# Mutating a nanobody against a ClpS core domain protein

The target was the adaptor protein ClpS core domain-containing protein from Lentisphaerae bacterium RIFOXYA12_FULL_48_11.

Target sequence: MATISNNPAITVDISSAVKPEDMYQVILWNDDHNEAFFVVRCLMQVFNHDSPLAIKIMLEANNNGKAIAEVEGAESAKLHGEQMQSFGLTVTVEKI

Starting nanobody, numbered sequentially along the chain: QVQLVESGGGSVQAGGSLRLSCAASGYTLDVAYMAWFRQAPGKGDERVAVINRYTDDINYADSVKGRFTISQDNAKNTVYLQMNSLKPEDTALYYCASQDVDNEPDEYTNWGQGTQVTVSS

Every structure and binding outcome described here was computed, and none was measured.

## 1. Asp102Met

The mutation Asp102Met, in the nanobody's CDR3, was predicted to improve binding over the starting design. Asp102 had formed a salt bridge with the target's Lys56, and methionine packed against that same lysine instead.

Lysine offers both a charged tip and a stretch of nonpolar carbons. An exposed salt bridge can be worth little, because water already solvates both charges well, so covering the carbons with a flexible, nonpolar side chain may have been the more useful interaction. This mutant became the current lead.

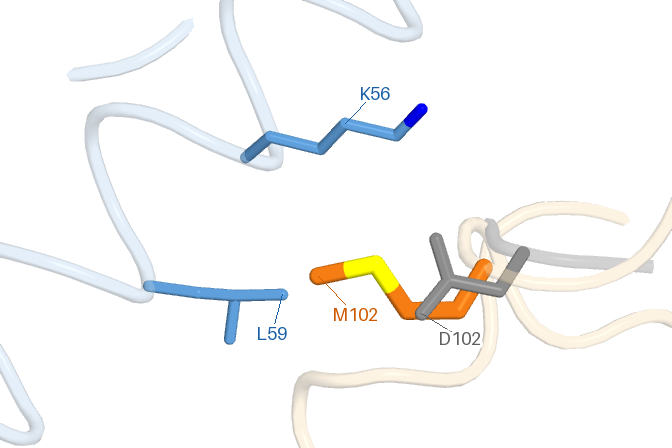
Asp102Met is shown with the target's Lys56 and Leu59; in the close-ups, the old side chain is gray, the new one orange and target residues blue. Dashes in these pictures mark polar contacts in a single prediction; the text follows the consensus of the predictions, so the two can differ.

## 2. Val101Leu

Val101Leu, at the neighboring CDR3 position, scored far below the current lead. Val101 had rested against the target's Pro52, Ile55 and Lys56, whereas the leucine mutant could not be docked with confidence.

Both side chains are hydrophobic, but leucine is longer and branches farther from the backbone. If valine already filled the space against the target helix, the extra reach would have pushed the surfaces apart. Valine was kept.

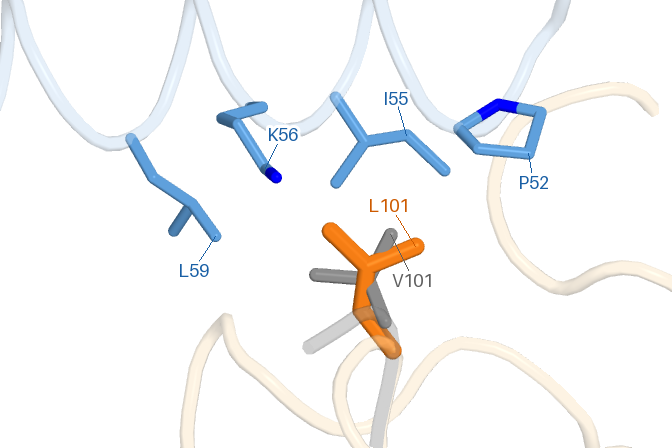
Val101Leu is shown with the target's Pro52, Ile55, Lys56 and Leu59.

## 3. Asn52Tyr

In CDR2, Asn52Tyr was predicted to destabilize the complex severely. The nanobody's Asn52 had made a hydrogen bond to the target's Ser51, and with tyrosine no reliable binding arrangement emerged.

Tyrosine can also form hydrogen bonds, but its hydroxyl lies at the far end of a rigid ring. It probably could not reproduce the geometry of the short asparagine amide. The current lead was unchanged.

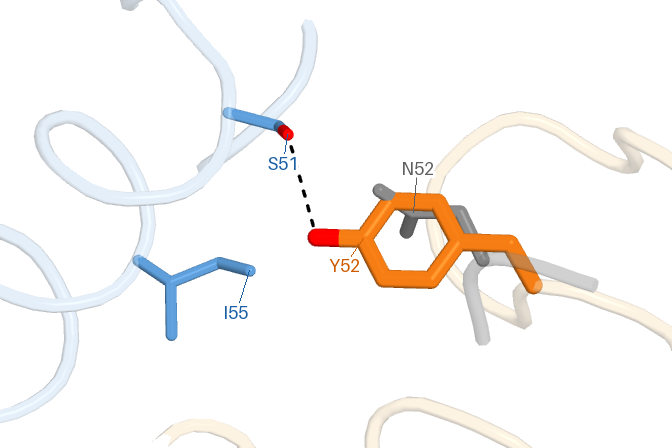
Asn52Tyr appears alongside the target's Ser51 and Ile55.

## 4. Arg53Leu

A large loss in predicted binding followed Arg53Leu, also in CDR2. Arg53 had lain against the target's Phe37, while the mutant's position on the target was uncertain.

Leucine might seem a natural partner for phenylalanine. Arginine, however, has a long chain ending in a flat, positively charged guanidinium group, which can associate favorably with an aromatic ring. The result suggested that hydrophobicity alone was no substitute, and the mutation was dropped.

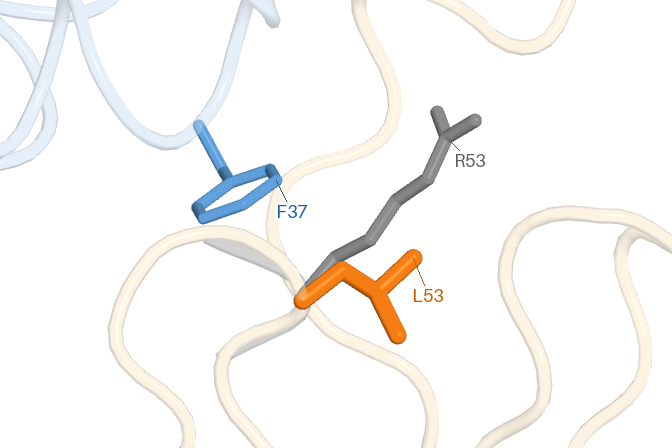
Arg53Leu is drawn with the target's Phe37.

## 5. Leu29Phe

The CDR1 mutant Leu29Phe scored well below the current lead, by a large margin. In the lead, Leu29 touched the target's Ala36 and Met58. With phenylalanine, the model found no dependable placement for the nanobody.

The mutation preserved nonpolar character while adding a broad, rigid ring. That ring may have been too bulky for the space, or may have altered the shape of the loop. Leucine stayed.

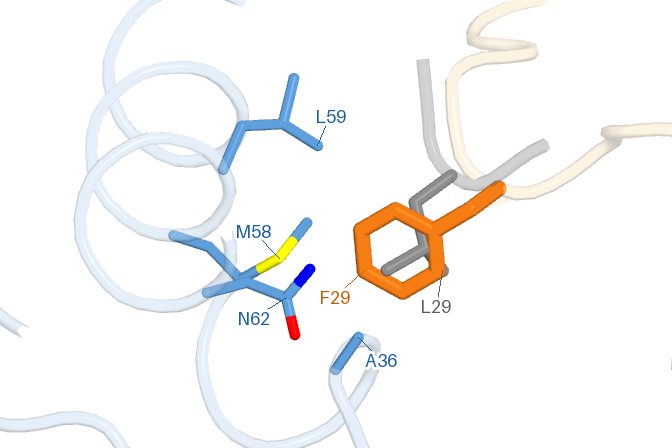
Leu29Phe, with the mutant laid onto the earlier design's pose, is shown with the target's Ala36, Met58, Leu59 and Asn62.

## 6. Val101Ile

Val101Ile in CDR3 was predicted to impair binding. Isoleucine met the same target residues as valine had, Pro52, Ile55 and Lys56, so the contacts did not explain the decline.

Isoleucine shares valine's branch next to the backbone, which may be why it did less harm than leucine. That both larger residues lost ground suggested a closely fitted site with little room for another carbon. The current lead retained Val101.

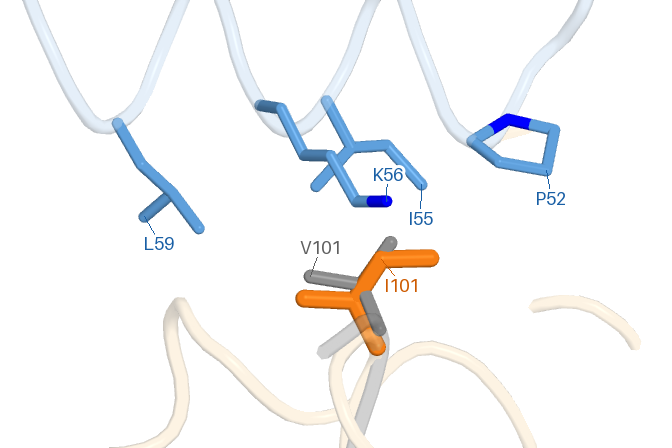
Val101Ile is displayed with the target's Pro52, Ile55, Lys56 and Leu59.

## 7. Leu29Tyr

With Leu29Tyr in CDR1, the complex was predicted to be much less stable. Leucine's packing on the target's Ala36 and Met58 gave way to a model too uncertain to interpret.

Tyrosine adds a hydroxyl to the phenylalanine ring, and this polar group brought no rescue. The similar outcomes pointed to the ring's size or shape as a likely shared problem. The mutant was set aside.

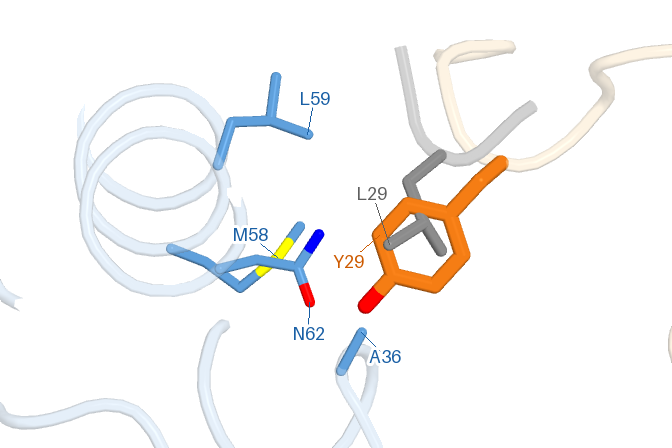
Leu29Tyr, superimposed on the earlier design's pose, is drawn with the target's Ala36, Met58, Leu59 and Asn62.

## 8. Ala32Arg

Ala32Arg, farther along CDR1, was predicted to impair binding severely. Ala32 had only grazed the target's Ile55, and the arginine mutant had no well-defined position on the target.

A marginal contact can mean that there is room to grow, but the added atoms must suit their surroundings. Arginine would have brought a very long, charged side chain toward a nonpolar one, which could not compensate it for lost water. The current lead was unchanged.

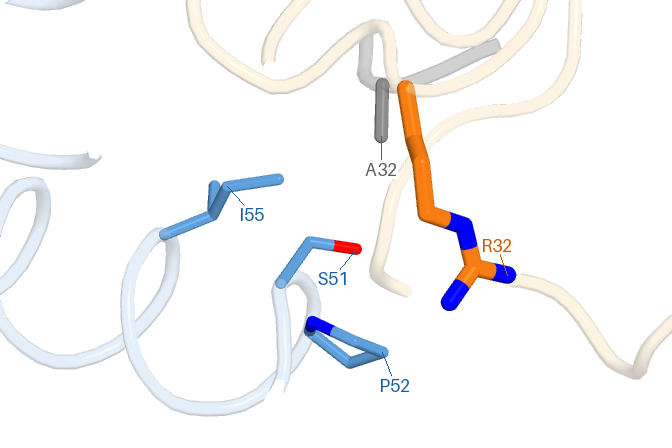
Ala32Arg is shown with the target's Ser51, Pro52 and Ile55.

## 9. Arg53Ser

The CDR2 mutation Arg53Ser scored far below the current lead. Where arginine had packed against the target's Phe37, serine left the whole docking arrangement in doubt.

Serine is small and polar, with little surface to lay on an aromatic ring. Like leucine, it lacks both the reach and the charge of arginine, so these mutants could not distinguish between those properties. Arginine was retained.

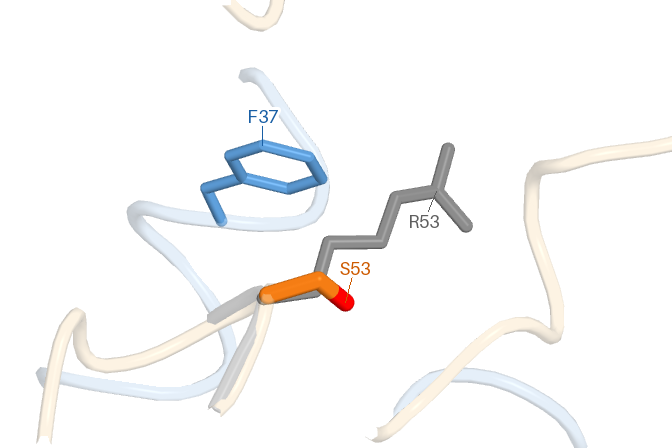
Arg53Ser, placed on the earlier design's pose, appears with the target's Phe37.

## 10. Leu29Arg

Predicted binding was sharply impaired by Leu29Arg in CDR1. No trustworthy complex was obtained to compare with leucine's contacts to the target's Ala36 and Met58.

A charge would be poorly accommodated beside those nonpolar residues. Arginine is also larger than leucine, as phenylalanine and tyrosine are, so the simplest inference covering all of them was that this position needed a modestly sized aliphatic side chain. Leu29 remained.

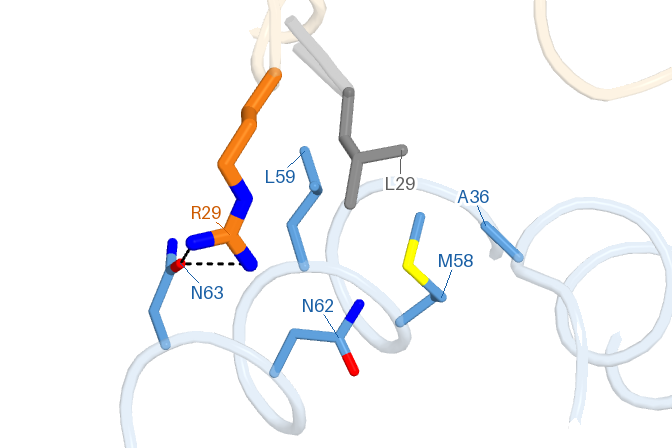
Leu29Arg is drawn with the target's Ala36, Met58, Leu59, Asn62 and Asn63.

## 11. Arg53Lys

Arg53Lys in CDR2 was predicted to destabilize the complex greatly. Arginine's contact with the target's Phe37 had no clear counterpart, because the mutant could not be placed reliably.

Lysine keeps the positive charge and much of the length, but ends in a compact ammonium group. Leucine, serine and lysine all lack the flat guanidinium group, making it the likely requirement, whether for lying against the ring or for supporting the nanobody's own loop. The current lead kept Arg53.

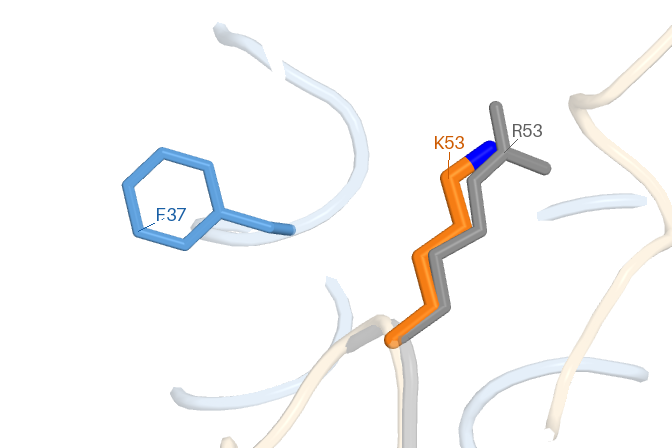
Arg53Lys is shown beside the target's Phe37.

## 12. Tyr54Asp

The Tyr54Asp mutant, in CDR2, fell far below the current lead in score. Tyr54 had nestled among the target's Ala36, Phe37, Val40, Ile55 and Met58. With aspartate, the prediction did not settle on a credible complex.

These target residues formed a hydrophobic site on its helices, well suited to an aromatic ring. Aspartate would both leave much of that site empty and introduce a charge that is costly to bury, and either effect could explain the result. Tyrosine was kept.

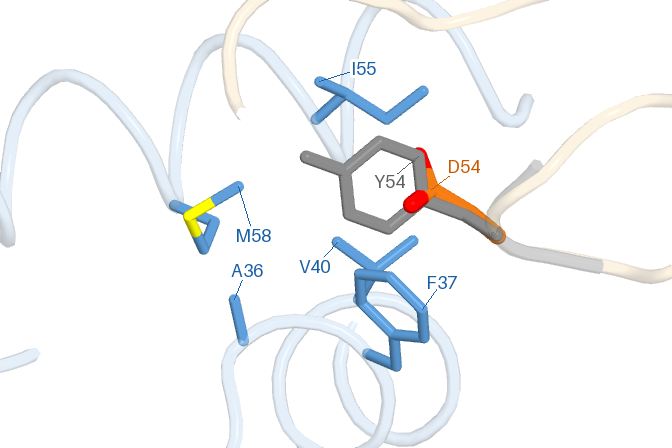
Tyr54Asp, overlaid on the earlier design's pose, is shown with the target's Ala36, Phe37, Val40, Ile55 and Met58.

## 13. Asn52Glu

Asn52Glu in CDR2 was predicted to impair binding. Asparagine's hydrogen bond to the target's Ser51 was replaced by a glancing contact. Elsewhere, the nanobody's Leu29 lost its packing on the target's Ala36 and Met58.

Glutamate is longer than asparagine, is negatively charged and ordinarily cannot donate a hydrogen bond. It did less damage than tyrosine, perhaps because it is more flexible, but it apparently could not meet the serine in the same way. The mutation was not carried forward.

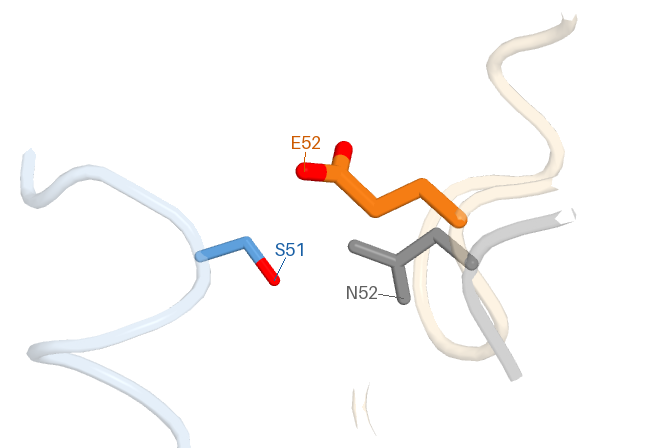
Asn52Glu is displayed with the target's Ser51.

## 14. Asp30Ala

In CDR1, Asp30Ala was predicted to stabilize the complex. Both the old aspartate and the new alanine packed against the target's Leu59, so the partner did not change.

The difference probably lay in the chemistry of that contact. A carboxylate beside leucine gives up some hydration without gaining a polar partner, whereas a methyl group carries no such cost. This mutant, now bearing Ala30 and Met102, became the current lead.

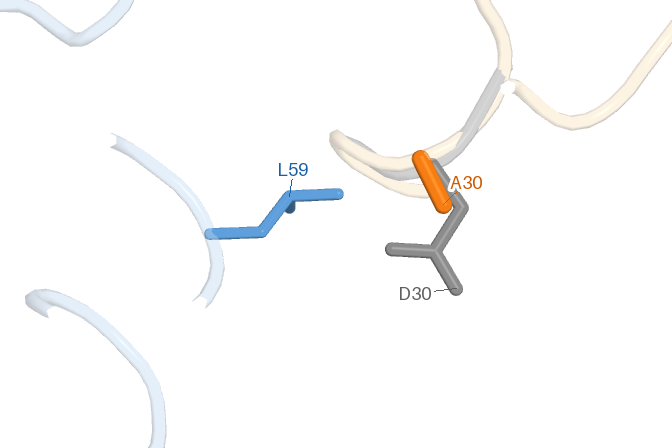
Asp30Ala is drawn with the target's Leu59.

## 15. Ala32Ile

Ala32Ile, also in CDR1, scored above the current lead. Alanine had only brushed the target's Ile55, while isoleucine packed against both Ile55 and Pro52. At the same time, the nanobody's Leu29 lost contact with the target's Ala36 and Met58, and its Ala30 lost contact with Leu59.

The new hydrophobic packing apparently outweighed those losses. Set beside the earlier arginine mutant, this suggested that position 32 had room for a larger residue, provided it was compact and nonpolar. Ile32 joined Ala30 and Met102 in the current lead.

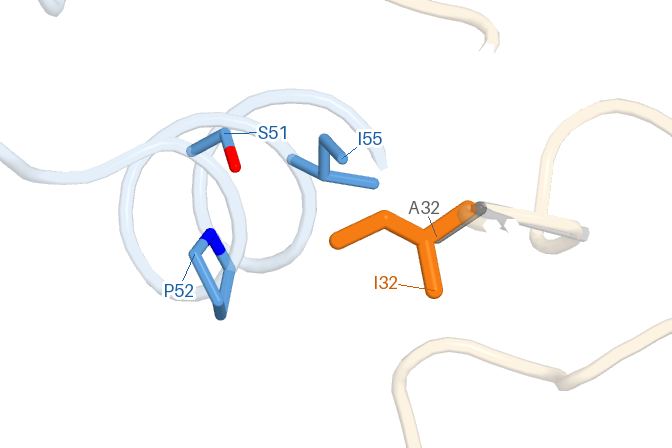
Ala32Ile appears with the target's Ser51, Pro52 and Ile55.

## 16. Asn52Thr

For Asn52Thr in CDR2, the prediction was a strongly destabilized complex. Threonine made only slight contact with the target's Ser51, and the hydrogen bond was gone. The nanobody's Tyr54 gained a backbone hydrogen bond to the target's Arg41 but no longer packed on Met58.

Threonine is polar and similar in size to asparagine, yet its hydroxyl sits closer to the backbone. With tyrosine and glutamate also scoring lower, the position seemed to depend on the particular reach and geometry of the asparagine amide. Asn52 stayed.

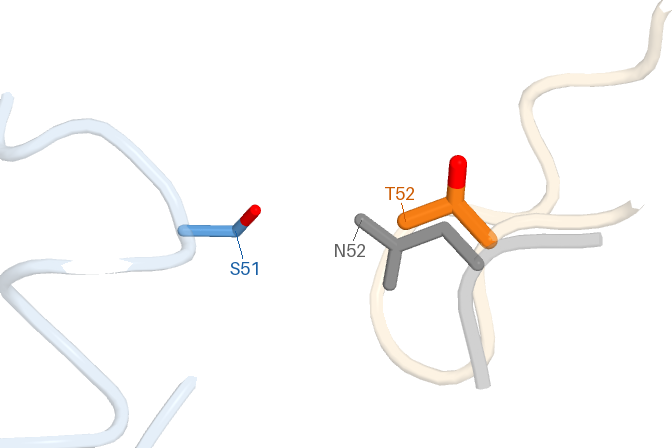
Asn52Thr is shown with the target's Ser51.

## 17. Tyr27Trp

The CDR1 mutant Tyr27Trp scored below the current lead. Tyr27 had lightly touched the target's Leu59 and Asn63, whereas tryptophan made no consistent contact with the target. The nanobody's Leu29 regained its packing on the target's Ala36 and Met58.

The larger ring thus added no interface of its own and may have shifted the loop, although the contacts did not clearly account for the decline. Tyrosine was retained.

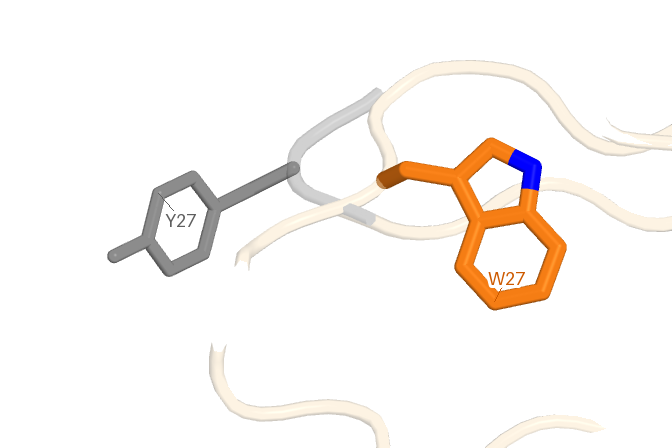
Tyr27Trp is shown with the old binder laid onto the new pose, and no target residue is close enough to be drawn.

## What this target wants from a binder

The best design overall was mutant 15, which combined Asp30Ala, Ala32Ile and Asp102Met. It scored far above the starting nanobody, and its interface was predicted with confidence.

Final sequence: QVQLVESGGGSVQAGGSLRLSCAASGYTLAVIYMAWFRQAPGKGDERVAVINRYTDDINYADSVKGRFTISQDNAKNTVYLQMNSLKPEDTALYYCASQDVMNEPDEYTNWGQGTQVTVSS

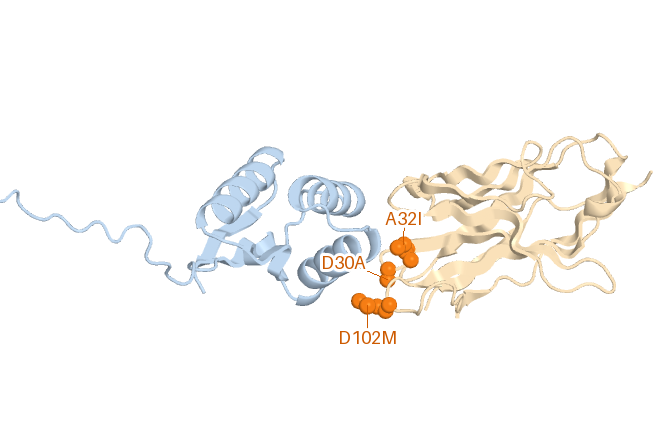
The whole final complex is shown with the target in pale blue, the nanobody in pale orange and the side chains that differ from the start as orange spheres.

The predictions favored a closely fitted, largely nonpolar interface with the target's helices. In CDR2, they favored the aromatic Tyr54 against the target's Phe37, Val40, Ile55 and Met58, the guanidinium-bearing Arg53 at the target's Phe37, and the amide of Asn52 hydrogen bonded to the target's Ser51. The nanobody's Thr55 and framework Asn74 also packed on the target, at Met44 and Phe37 respectively, but neither was varied.

Around the target's Pro52, Ile55 and Lys56, the predictions favored aliphatic side chains of the appropriate size: isoleucine at nanobody position 32 and the smaller valine at 101. At 102 they preferred methionine to a salt-bridging aspartate, and at 30 they preferred alanine to aspartate.

They disfavored charges at nanobody positions 29, 32 and 54, and added bulk at 27, 29 and 101. Even conservative replacements at 52, 53 and 101 were predicted to impair binding, so those residues are best preserved. The predicted gains came from placing nonpolar side chains against nonpolar target surface while leaving that core intact.